Fitting a nanobody to a Marinomonas head decoration protein

The surface that this nanobody covers on the head decoration protein from Marinomonas is made of short stretches of strand and neighbouring loops. It offers a tyrosine, several aliphatic side chains and backbone groups open to hydrogen bonding.

Target sequence: MSDNYGMASVEDVSENFIPFITGEKPQITDTVTIASGSNVAQRALLGRVTATGKYIPCVKTATDGSQIPRRIAIYATDATAADALCPVYCEVECNPSLLVLDDSWSSTNEVKELLADQGIYLRLPV

Starting nanobody sequence: QVKLEESGGGLVQAGRSLRLSCAASEHLFNLPTIGWFRQAPGKERESVAVIFNDLDMRSYADSVKGRFTISRDNAKKTLYLQMNSLKPEDTAVYYCAAQESPETGKWSWGQGTQVTVSS

Predicted structure:
Amino acid sequence: MSDNYGMASVEDVSENFIPFITGEKPQITDTVTIASGSNVAQRALLGRVTATGKYIPCVKTATDGSQIPRRIAIYATDATAADALCPVYCEVECNPSLLVLDDSWSSTNEVKELLADQGIYLRLPV
Amino acid sequence: QVKLEESGGGLVQAGRSLRLSCAASEHLFNLPTIGWFRQAPGKERESVAVIFNDLDMRSYADSVKGRFTISRDNAKKTLYLQMNSLKPEDTAVYYCAAQESPETGKWSWGQGTQVTVSS
Repeated sequence: MSDNYGMASVEDVSENFIPFITGEKPQITDTVTIASGSNVAQRALLGRVTATGKYIPCVKTATDGSQIPRRIAIYATDATAADALCPVYCEVECNPSLLVLDDSWSSTNEVKELLADQGIYLRLPV
Repeated sequence: QVKLEESGGGLVQAGRSLRLSCAASEHLFNLPTIGWFRQAPGKERESVAVIFNDLDMRSYADSVKGRFTISRDNAKKTLYLQMNSLKPEDTAVYYCAAQESPETGKWSWGQGTQVTVSS
């Protein structure tokens, strides 16, 4: 039995919690380097530092390139003492209520269109 | 009871190869992420290669791509790092590590094994 089944649900409703993935579009994933000094939460919004190509939490007021929403962390990743490899969603349809944003963003609505430009679509589960 | 135990380090001439092993308990071997870090003298620790078990993905730091290969033996619960074309800048203590939870991102560490690459 494949993971792409179900009746009228988004996809996987076998559990008693709200799933992060909300669409039937296959996810595209990759790995990025989280820069040393960061502690990245699961489902955190990430930006890319232009000078290094490394990723850190996306802060709206940053000026190093990381203010642009680009990826979402699949796993929490403690890079406080070391550069660490982190699996990320590149393209996904996902529940905005579970997205982890820095306090510099007032709501997921602020990042919705920026993420759509990246292939990341914020959608409530049906 | 061995949690994470590295072996196979040593002194090796540049251009040569070395294979590191990490014996792991069944619990740690099957965590969502298991891999190798290294720390060179005077530098911060860095990821070298990881397997994301639940995602069926293997990933490498840019500095080792094409030279290092991570692999695992499920029957022996052993993680390997094959290091080819070694360079002096690969000199470091190499640590086996497992990420305990996708929610916390915390690492369990081995004790490390020294690799020294002479020119």

Residues are numbered sequentially along each chain, without an antibody scheme. At the start, the binder's CDR2, the second of its three recognition loops, lies across target Asp30, Thr31, Ile74, Tyr75 and Leu85 through Pro87. CDR1 meets target Tyr75, CDR3 hydrogen-bonds to the backbone of target Ala76 and Asp78, and the framework reaches target Ser36 and Ala82 through Leu85.

All structures and binding outcomes here are computer predictions, not measurements. Each candidate carries one edit to the incumbent, the best design so far.

Problem. In the binder's CDR3, what comes of changing threonine 104 to methionine?

Solution. The candidate ranks lower, and the starting design remains the incumbent. Threonine only grazes target Ala76, and the longer, greasier methionine does no more. The extra length finds no new partner, though the contacts do not explain why it costs anything.

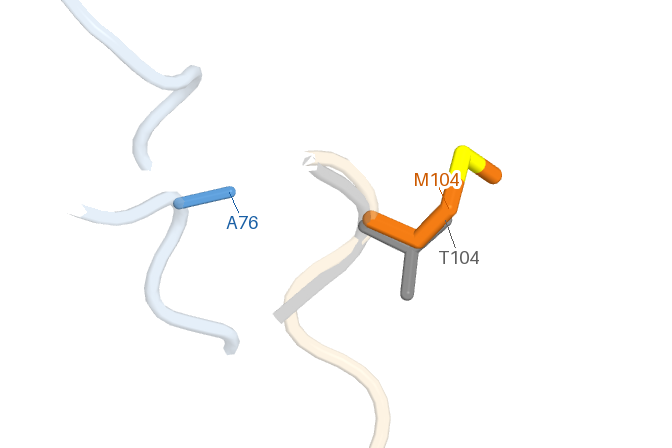
Threonine 104 to methionine beside target Ala76, with the old side chain in gray, the new one in orange and the target in blue. Dashes in these pictures mark polar contacts in a single prediction; the text follows the consensus of the predictions, so the two can differ.

Problem. How does the design respond to editing glycine 105 to threonine, also in CDR3?

Solution. It is predicted to bind more tightly and becomes the incumbent. Glycine makes a backbone-to-backbone hydrogen bond with target Asp78, whereas threonine rests against target Ala76, Thr77 and Asp78. Covering this loop with a small side chain plausibly outweighs the lost bond. The framework contacts shift too: binder Glu44 trades a hydrogen bond to target Ser36 for contact with Ala81, and binder Phe37 and Arg45 leave target Ala82.

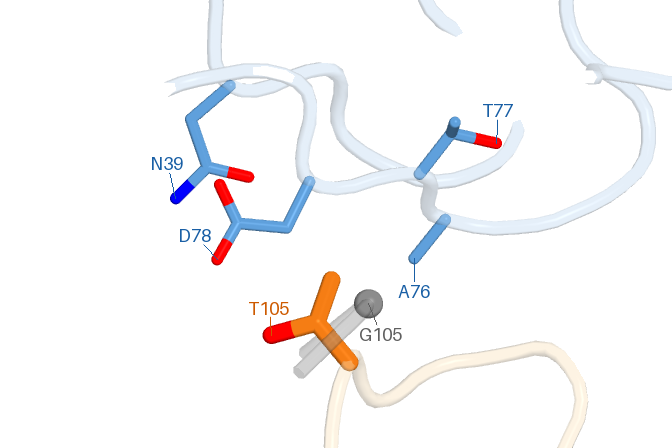
Glycine 105 to threonine, with target Asn39, Ala76, Thr77 and Asp78.

Problem. In CDR2, what is the effect of changing leucine 55 to asparagine?

Solution. The edit is predicted to impair binding severely and is dropped. Leucine nestles against target Ile74, Tyr75 and Pro87, while asparagine abandons them for a hydrogen bond to target Thr29. Binder Pro32 and Asp54 gain backbone hydrogen bonds with Tyr75, but binder Ser47 and Ser59 lose their packing against target Leu85. The new polar bonds apparently cannot replace the hydrophobic cover.

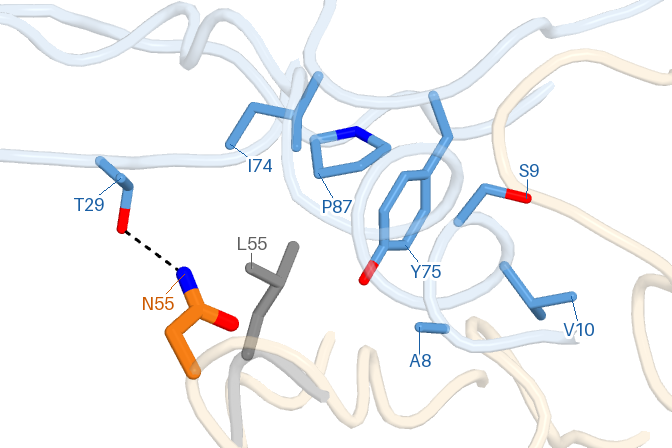
Leucine 55 to asparagine, among target residues including Thr29, Ile74, Tyr75 and Pro87.

Problem. Where does a candidate rank with the CDR2 edit arginine 58 to threonine?

Solution. It ranks higher, so Thr58 joins Thr105 in the incumbent. Both arginine and threonine merely brush target Thr31, which leaves the gain unexplained by contacts. Threonine removes a positive charge and generally suits an extended backbone, and either property might matter here.

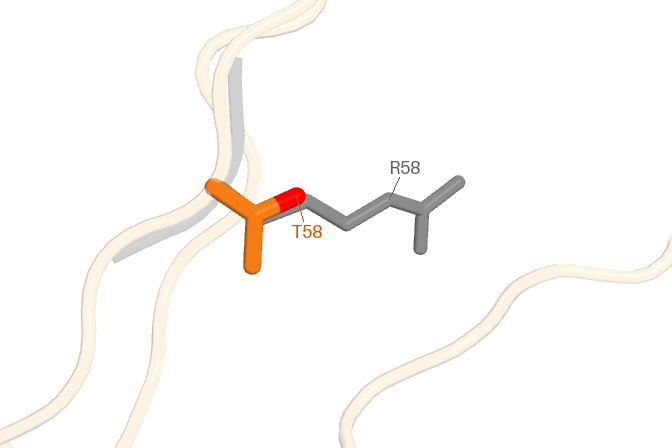
Arginine 58 to threonine, with no target residue near enough to be drawn.

Problem. In CDR1, what follows from changing proline 32 to asparagine?

Solution. The candidate is predicted to bind more weakly, and proline stays. Either residue lies against target Tyr75, so the partner is unchanged. Proline's ring restrains the backbone and presents a nonpolar face to aromatic rings, and a flexible, polar asparagine may do both jobs less well.

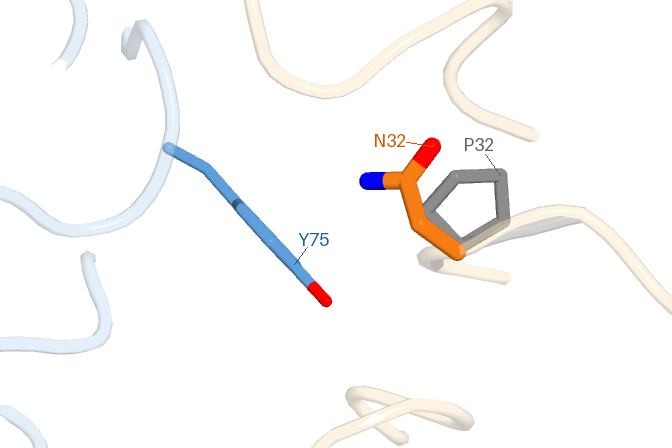
Proline 32 to asparagine, next to target Tyr75.

Problem. What does the edit serine 59 to lysine do at the end of CDR2?

Solution. It is predicted to diminish binding greatly and is discarded. Serine hydrogen-bonds to target Thr31 and sits against both Thr31 and Leu85. Lysine keeps those neighbours but loses the bond. In addition, binder Ser47 and Val50 no longer press on target Leu85, and binder Phe52 parts from Thr31. This suggests that the long, charged side chain disturbs a close fit that a small hydroxyl allows.

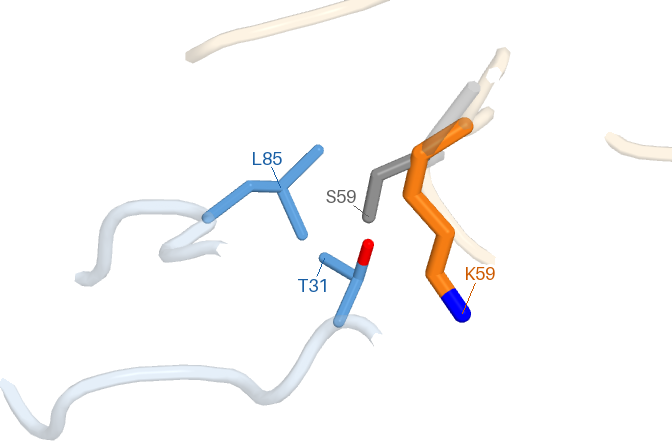
Serine 59 to lysine, with target Thr31 and Leu85.

Problem. How does the CDR1 edit threonine 33 to isoleucine fare?

Solution. The candidate ranks far lower, and the incumbent stands. Threonine hardly reaches target Tyr75, while isoleucine makes real contact with it. However, binder Phe52 loses target Cys86 and binder Met57 loses target Pro87. The added bulk may buy a local contact at the price of unseating CDR2.

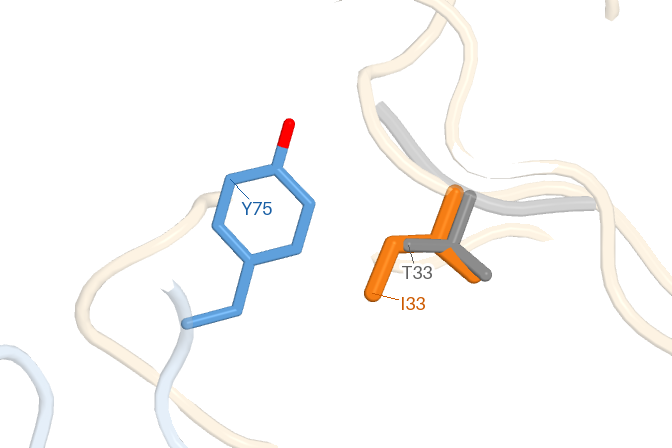
Threonine 33 to isoleucine, next to target Tyr75.

Problem. Within CDR2, what comes of changing phenylalanine 52 to isoleucine?

Solution. This candidate is predicted to bind much more weakly and is set aside. The phenyl ring spans target Thr31, Tyr75, Leu85, Cys86 and Pro87, of which isoleucine retains only Tyr75 and Pro87. Binder Leu55, Met57 and Ser59 also shed contacts, although binder Asp54 gains a hydrogen bond to Tyr75. A shorter, branched hydrophobic group seems unable to bridge the patch.

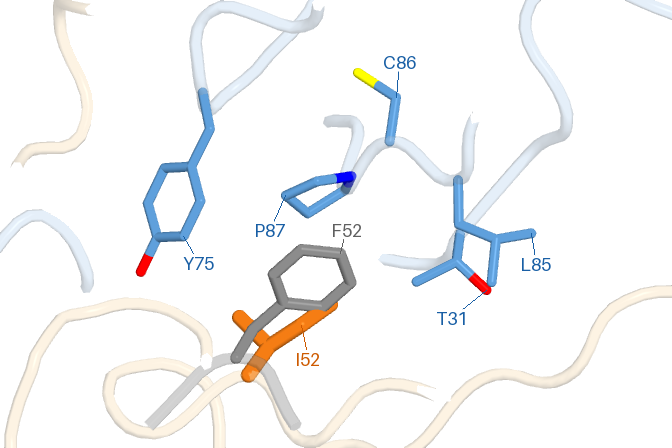
Phenylalanine 52 to isoleucine, with target Thr31, Tyr75, Leu85, Cys86 and Pro87.

Problem. Back in CDR1, what is the effect of threonine 33 to asparagine?

Solution. The edit is predicted to impair binding and is not kept. Asparagine settles against target Tyr75, which threonine only skims, and binder Pro32 gains a backbone hydrogen bond with that tyrosine. Yet binder Phe52 loses target Thr31 and Cys86, and binder Met57 loses target Pro87. The resemblance to isoleucine at this position points more to shape than to polarity.

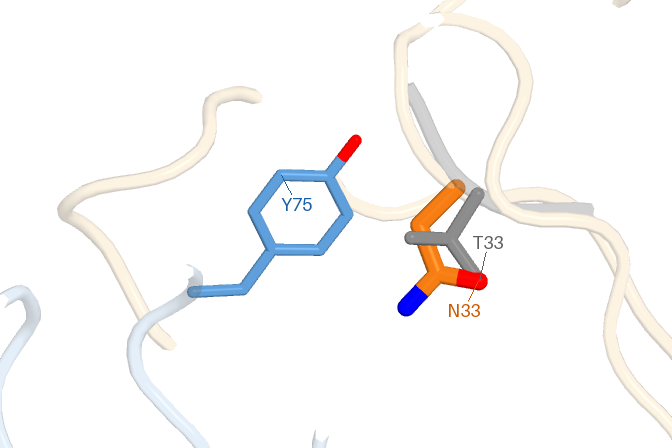
Threonine 33 to asparagine, beside target Tyr75.

Problem. In CDR3, how does changing glutamate 103 to asparagine affect the design?

Solution. It ranks lower, so glutamate is retained. Both side chains lie against target Gln42, but with asparagine, binder Val50 loses target Leu85 and binder Phe52 loses target Thr31 and Cys86. The cost could come from those more distant losses, from removing the negative charge, or from both.

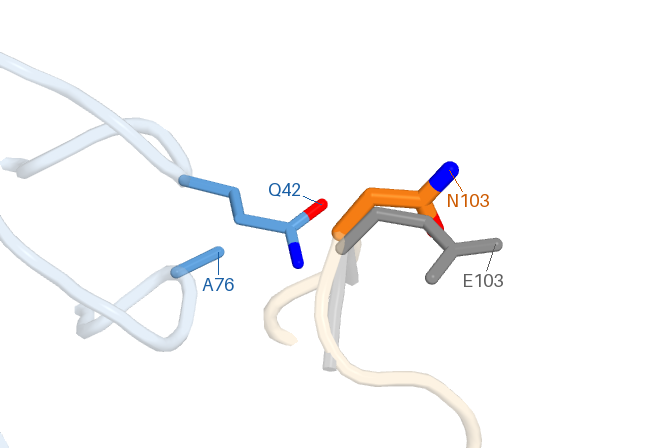
Glutamate 103 to asparagine, with target Gln42 and Ala76.

Problem. What happens with glutamine 99 to threonine, near the start of CDR3?

Solution. The candidate is predicted to bind more weakly, leaving the incumbent in place. Glutamine hydrogen-bonds to the backbone of target Ala76, whereas threonine has no lasting contact with the target. Threonine can form hydrogen bonds too, but its hydroxyl probably sits too close to its own backbone to cross the gap.

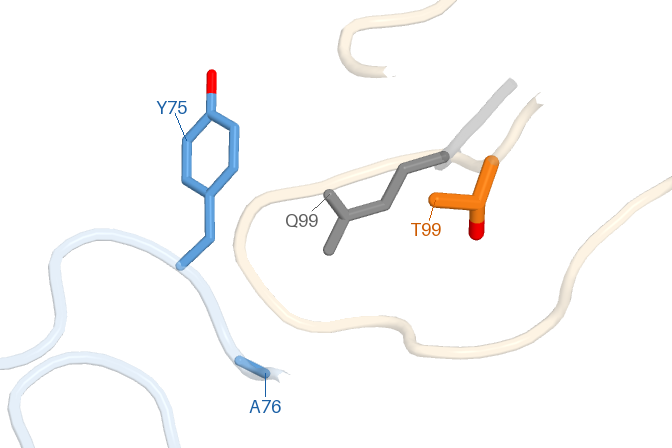
Glutamine 99 to threonine, with target Tyr75 and Ala76.

Problem. How does the CDR3 edit proline 102 to threonine compare with the incumbent?

Solution. It ranks about the same, and proline is kept. Both residues lean on target Tyr75 and make a backbone-to-backbone hydrogen bond with target Ala76. Threonine adds a hydrogen bond to target Gln42, while binder Glu103 loses its contact with that residue. The exchange appears roughly even.

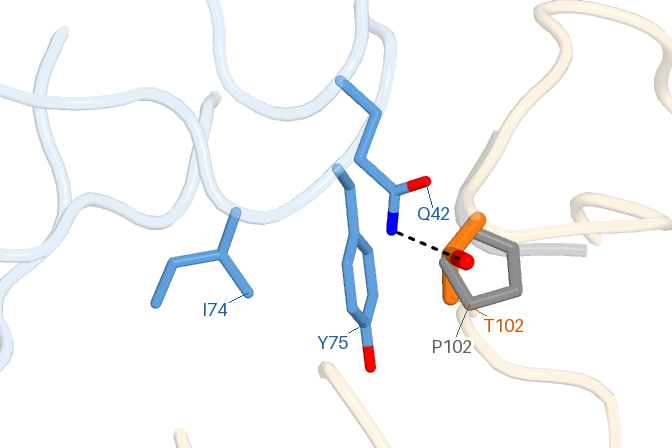
Proline 102 to threonine, with target Gln42, Ile74 and Tyr75.

Problem. In CDR2, what follows from changing phenylalanine 52 to glutamine?

Solution. The edit is predicted to diminish binding sharply and is rejected. Glutamine holds on to target Tyr75 and Pro87 but gives up Thr31, Leu85 and Cys86. Binder Val50 also loses target Leu85, and binder Met57 loses target Thr29 and Thr31. A narrow, polar side chain is likely a poor match for this broad, largely nonpolar surface.

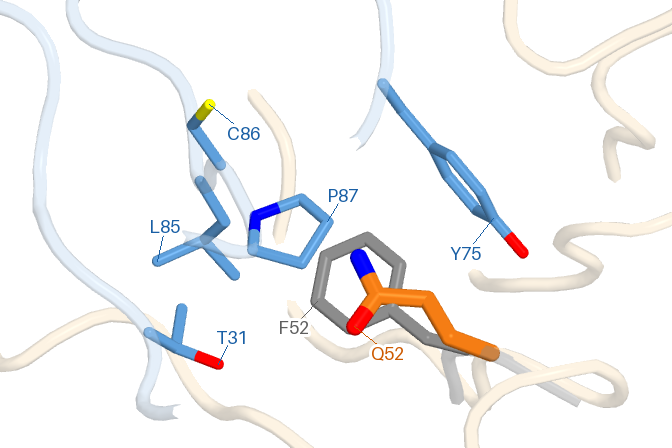
Phenylalanine 52 to glutamine, with target Thr31, Tyr75, Leu85, Cys86 and Pro87.

Problem. Where does the CDR3 edit glutamate 103 to tyrosine leave the design?

Solution. The candidate ranks lower and is not carried forward. Tyrosine meets target Gln42 as glutamate does, and its ring finds no further partner, so the contacts give no reason for the drop. Tyrosine and asparagine are both neutral, which suggests that the charge contributes.

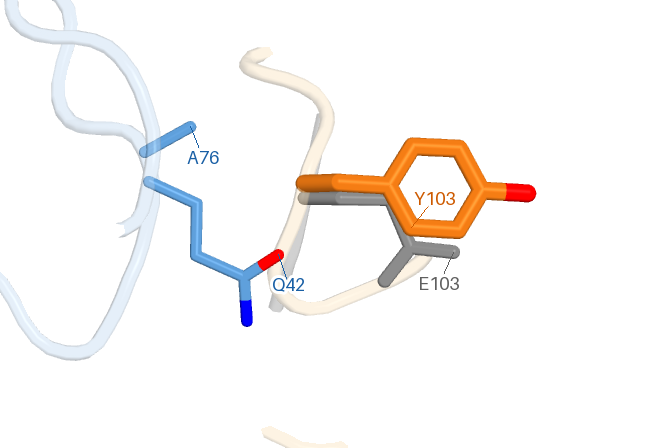
Glutamate 103 to tyrosine, with target Gln42 and Ala76.

Problem. What does changing phenylalanine 52 to methionine do in CDR2?

Solution. The design is predicted to bind far more weakly, and phenylalanine stays. Methionine reaches target Tyr75 and Pro87 but misses Thr31, Leu85 and Cys86, and binder Glu103 loses target Gln42. Branched, polar and flexible nonpolar replacements all forfeit the same partners, implying that the breadth of the flat ring matters beyond hydrophobicity alone.

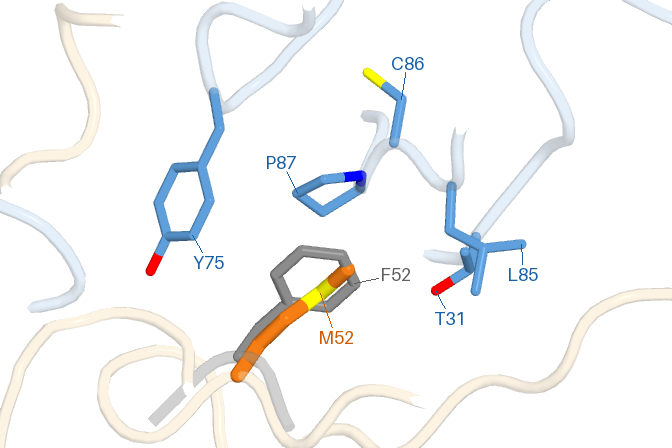
Phenylalanine 52 to methionine, with target Thr31, Tyr75, Leu85, Cys86 and Pro87.

Problem. In CDR1, how does the design respond to threonine 33 to alanine?

Solution. The edit is predicted to boost binding, and this candidate becomes the incumbent. Though smaller, alanine sits against target Tyr75 where threonine only grazes it, and binder Pro32 gains a backbone hydrogen bond with that tyrosine. Asparagine makes both gains too, but like isoleucine it costs CDR2 contacts that alanine preserves. A methyl group presumably lets CDR1 approach without displacing the adjacent loop.

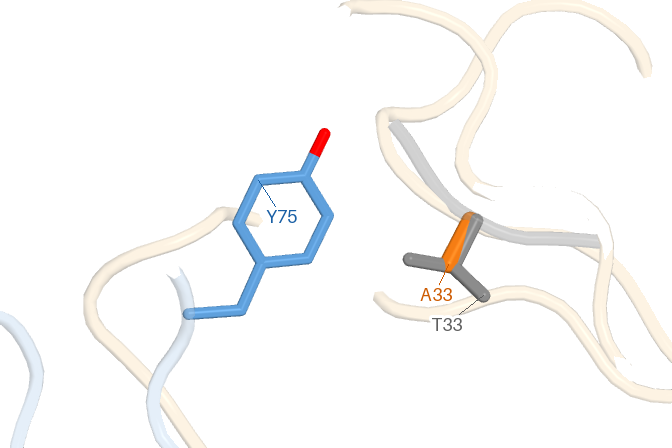
Threonine 33 to alanine, beside target Tyr75.

Problem. What is the effect of glutamate 103 to aspartate in CDR3?

Solution. Predicted binding is essentially unchanged, so glutamate remains. In this incumbent, glutamate only skims target Gln42 and Ala76. Aspartate rests against Gln42, while binder Val50 loses target Leu85. That a shorter acid is tolerated where neutral residues rank lower fits a preference for negative charge, although no charged partner appears among the contacts.

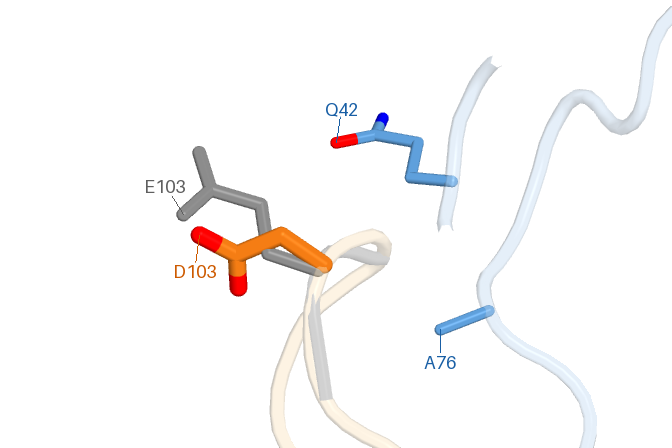
Glutamate 103 to aspartate, with target Gln42 and Ala76.

The best design overall combines glycine 105 to threonine, arginine 58 to threonine and threonine 33 to alanine. It ranks far higher than the start, and its interface is predicted with confidence.

Final nanobody sequence: QVKLEESGGGLVQAGRSLRLSCAASEHLFNLPAIGWFRQAPGKERESVAVIFNDLDMTSYADSVKGRFTISRDNAKKTLYLQMNSLKPEDTAVYYCAAQESPETTKWSWGQGTQVTVSS

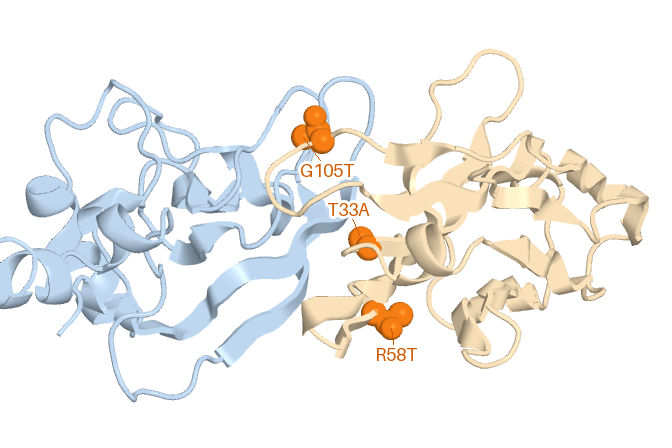
The whole final complex, with the target in pale blue, the binder in pale orange and the side chains that differ from the start as orange spheres.

Against this target, the predictions favor a binder that surrounds Tyr75 and covers the adjoining strands with closely fitted, mostly nonpolar side chains. CDR2 carries much of this interface. It calls for a broad aromatic ring at binder position 52, a hydrophobic leucine at 55 against target Ile74, Tyr75 and Pro87, and a small hydrogen-bonding serine at 59 facing target Thr31. Binder Ser47 and Val50 help cover target Leu85, and binder Met57 spans target Thr29 through Thr31 and Pro87. In CDR1, proline at 32 and a small alanine at 33 are preferred beside the tyrosine.

Along the target loop from Ala76 to Asp78, the predictions favor a glutamine at binder position 99 that can reach the backbone, and threonine over glycine at 105. Position 102 accepts proline or threonine, both of which keep its backbone bond. Threonine at 58 and 104 and an acidic residue at 103 are also favored, for reasons the contacts leave open.

The edits to avoid, by these predictions, are above all removing the ring at 52, making 55 polar, placing a long charged side chain at 59 and adding bulk at 33. A new contact or hydrogen bond is unlikely to pay if it loosens the packing of CDR2.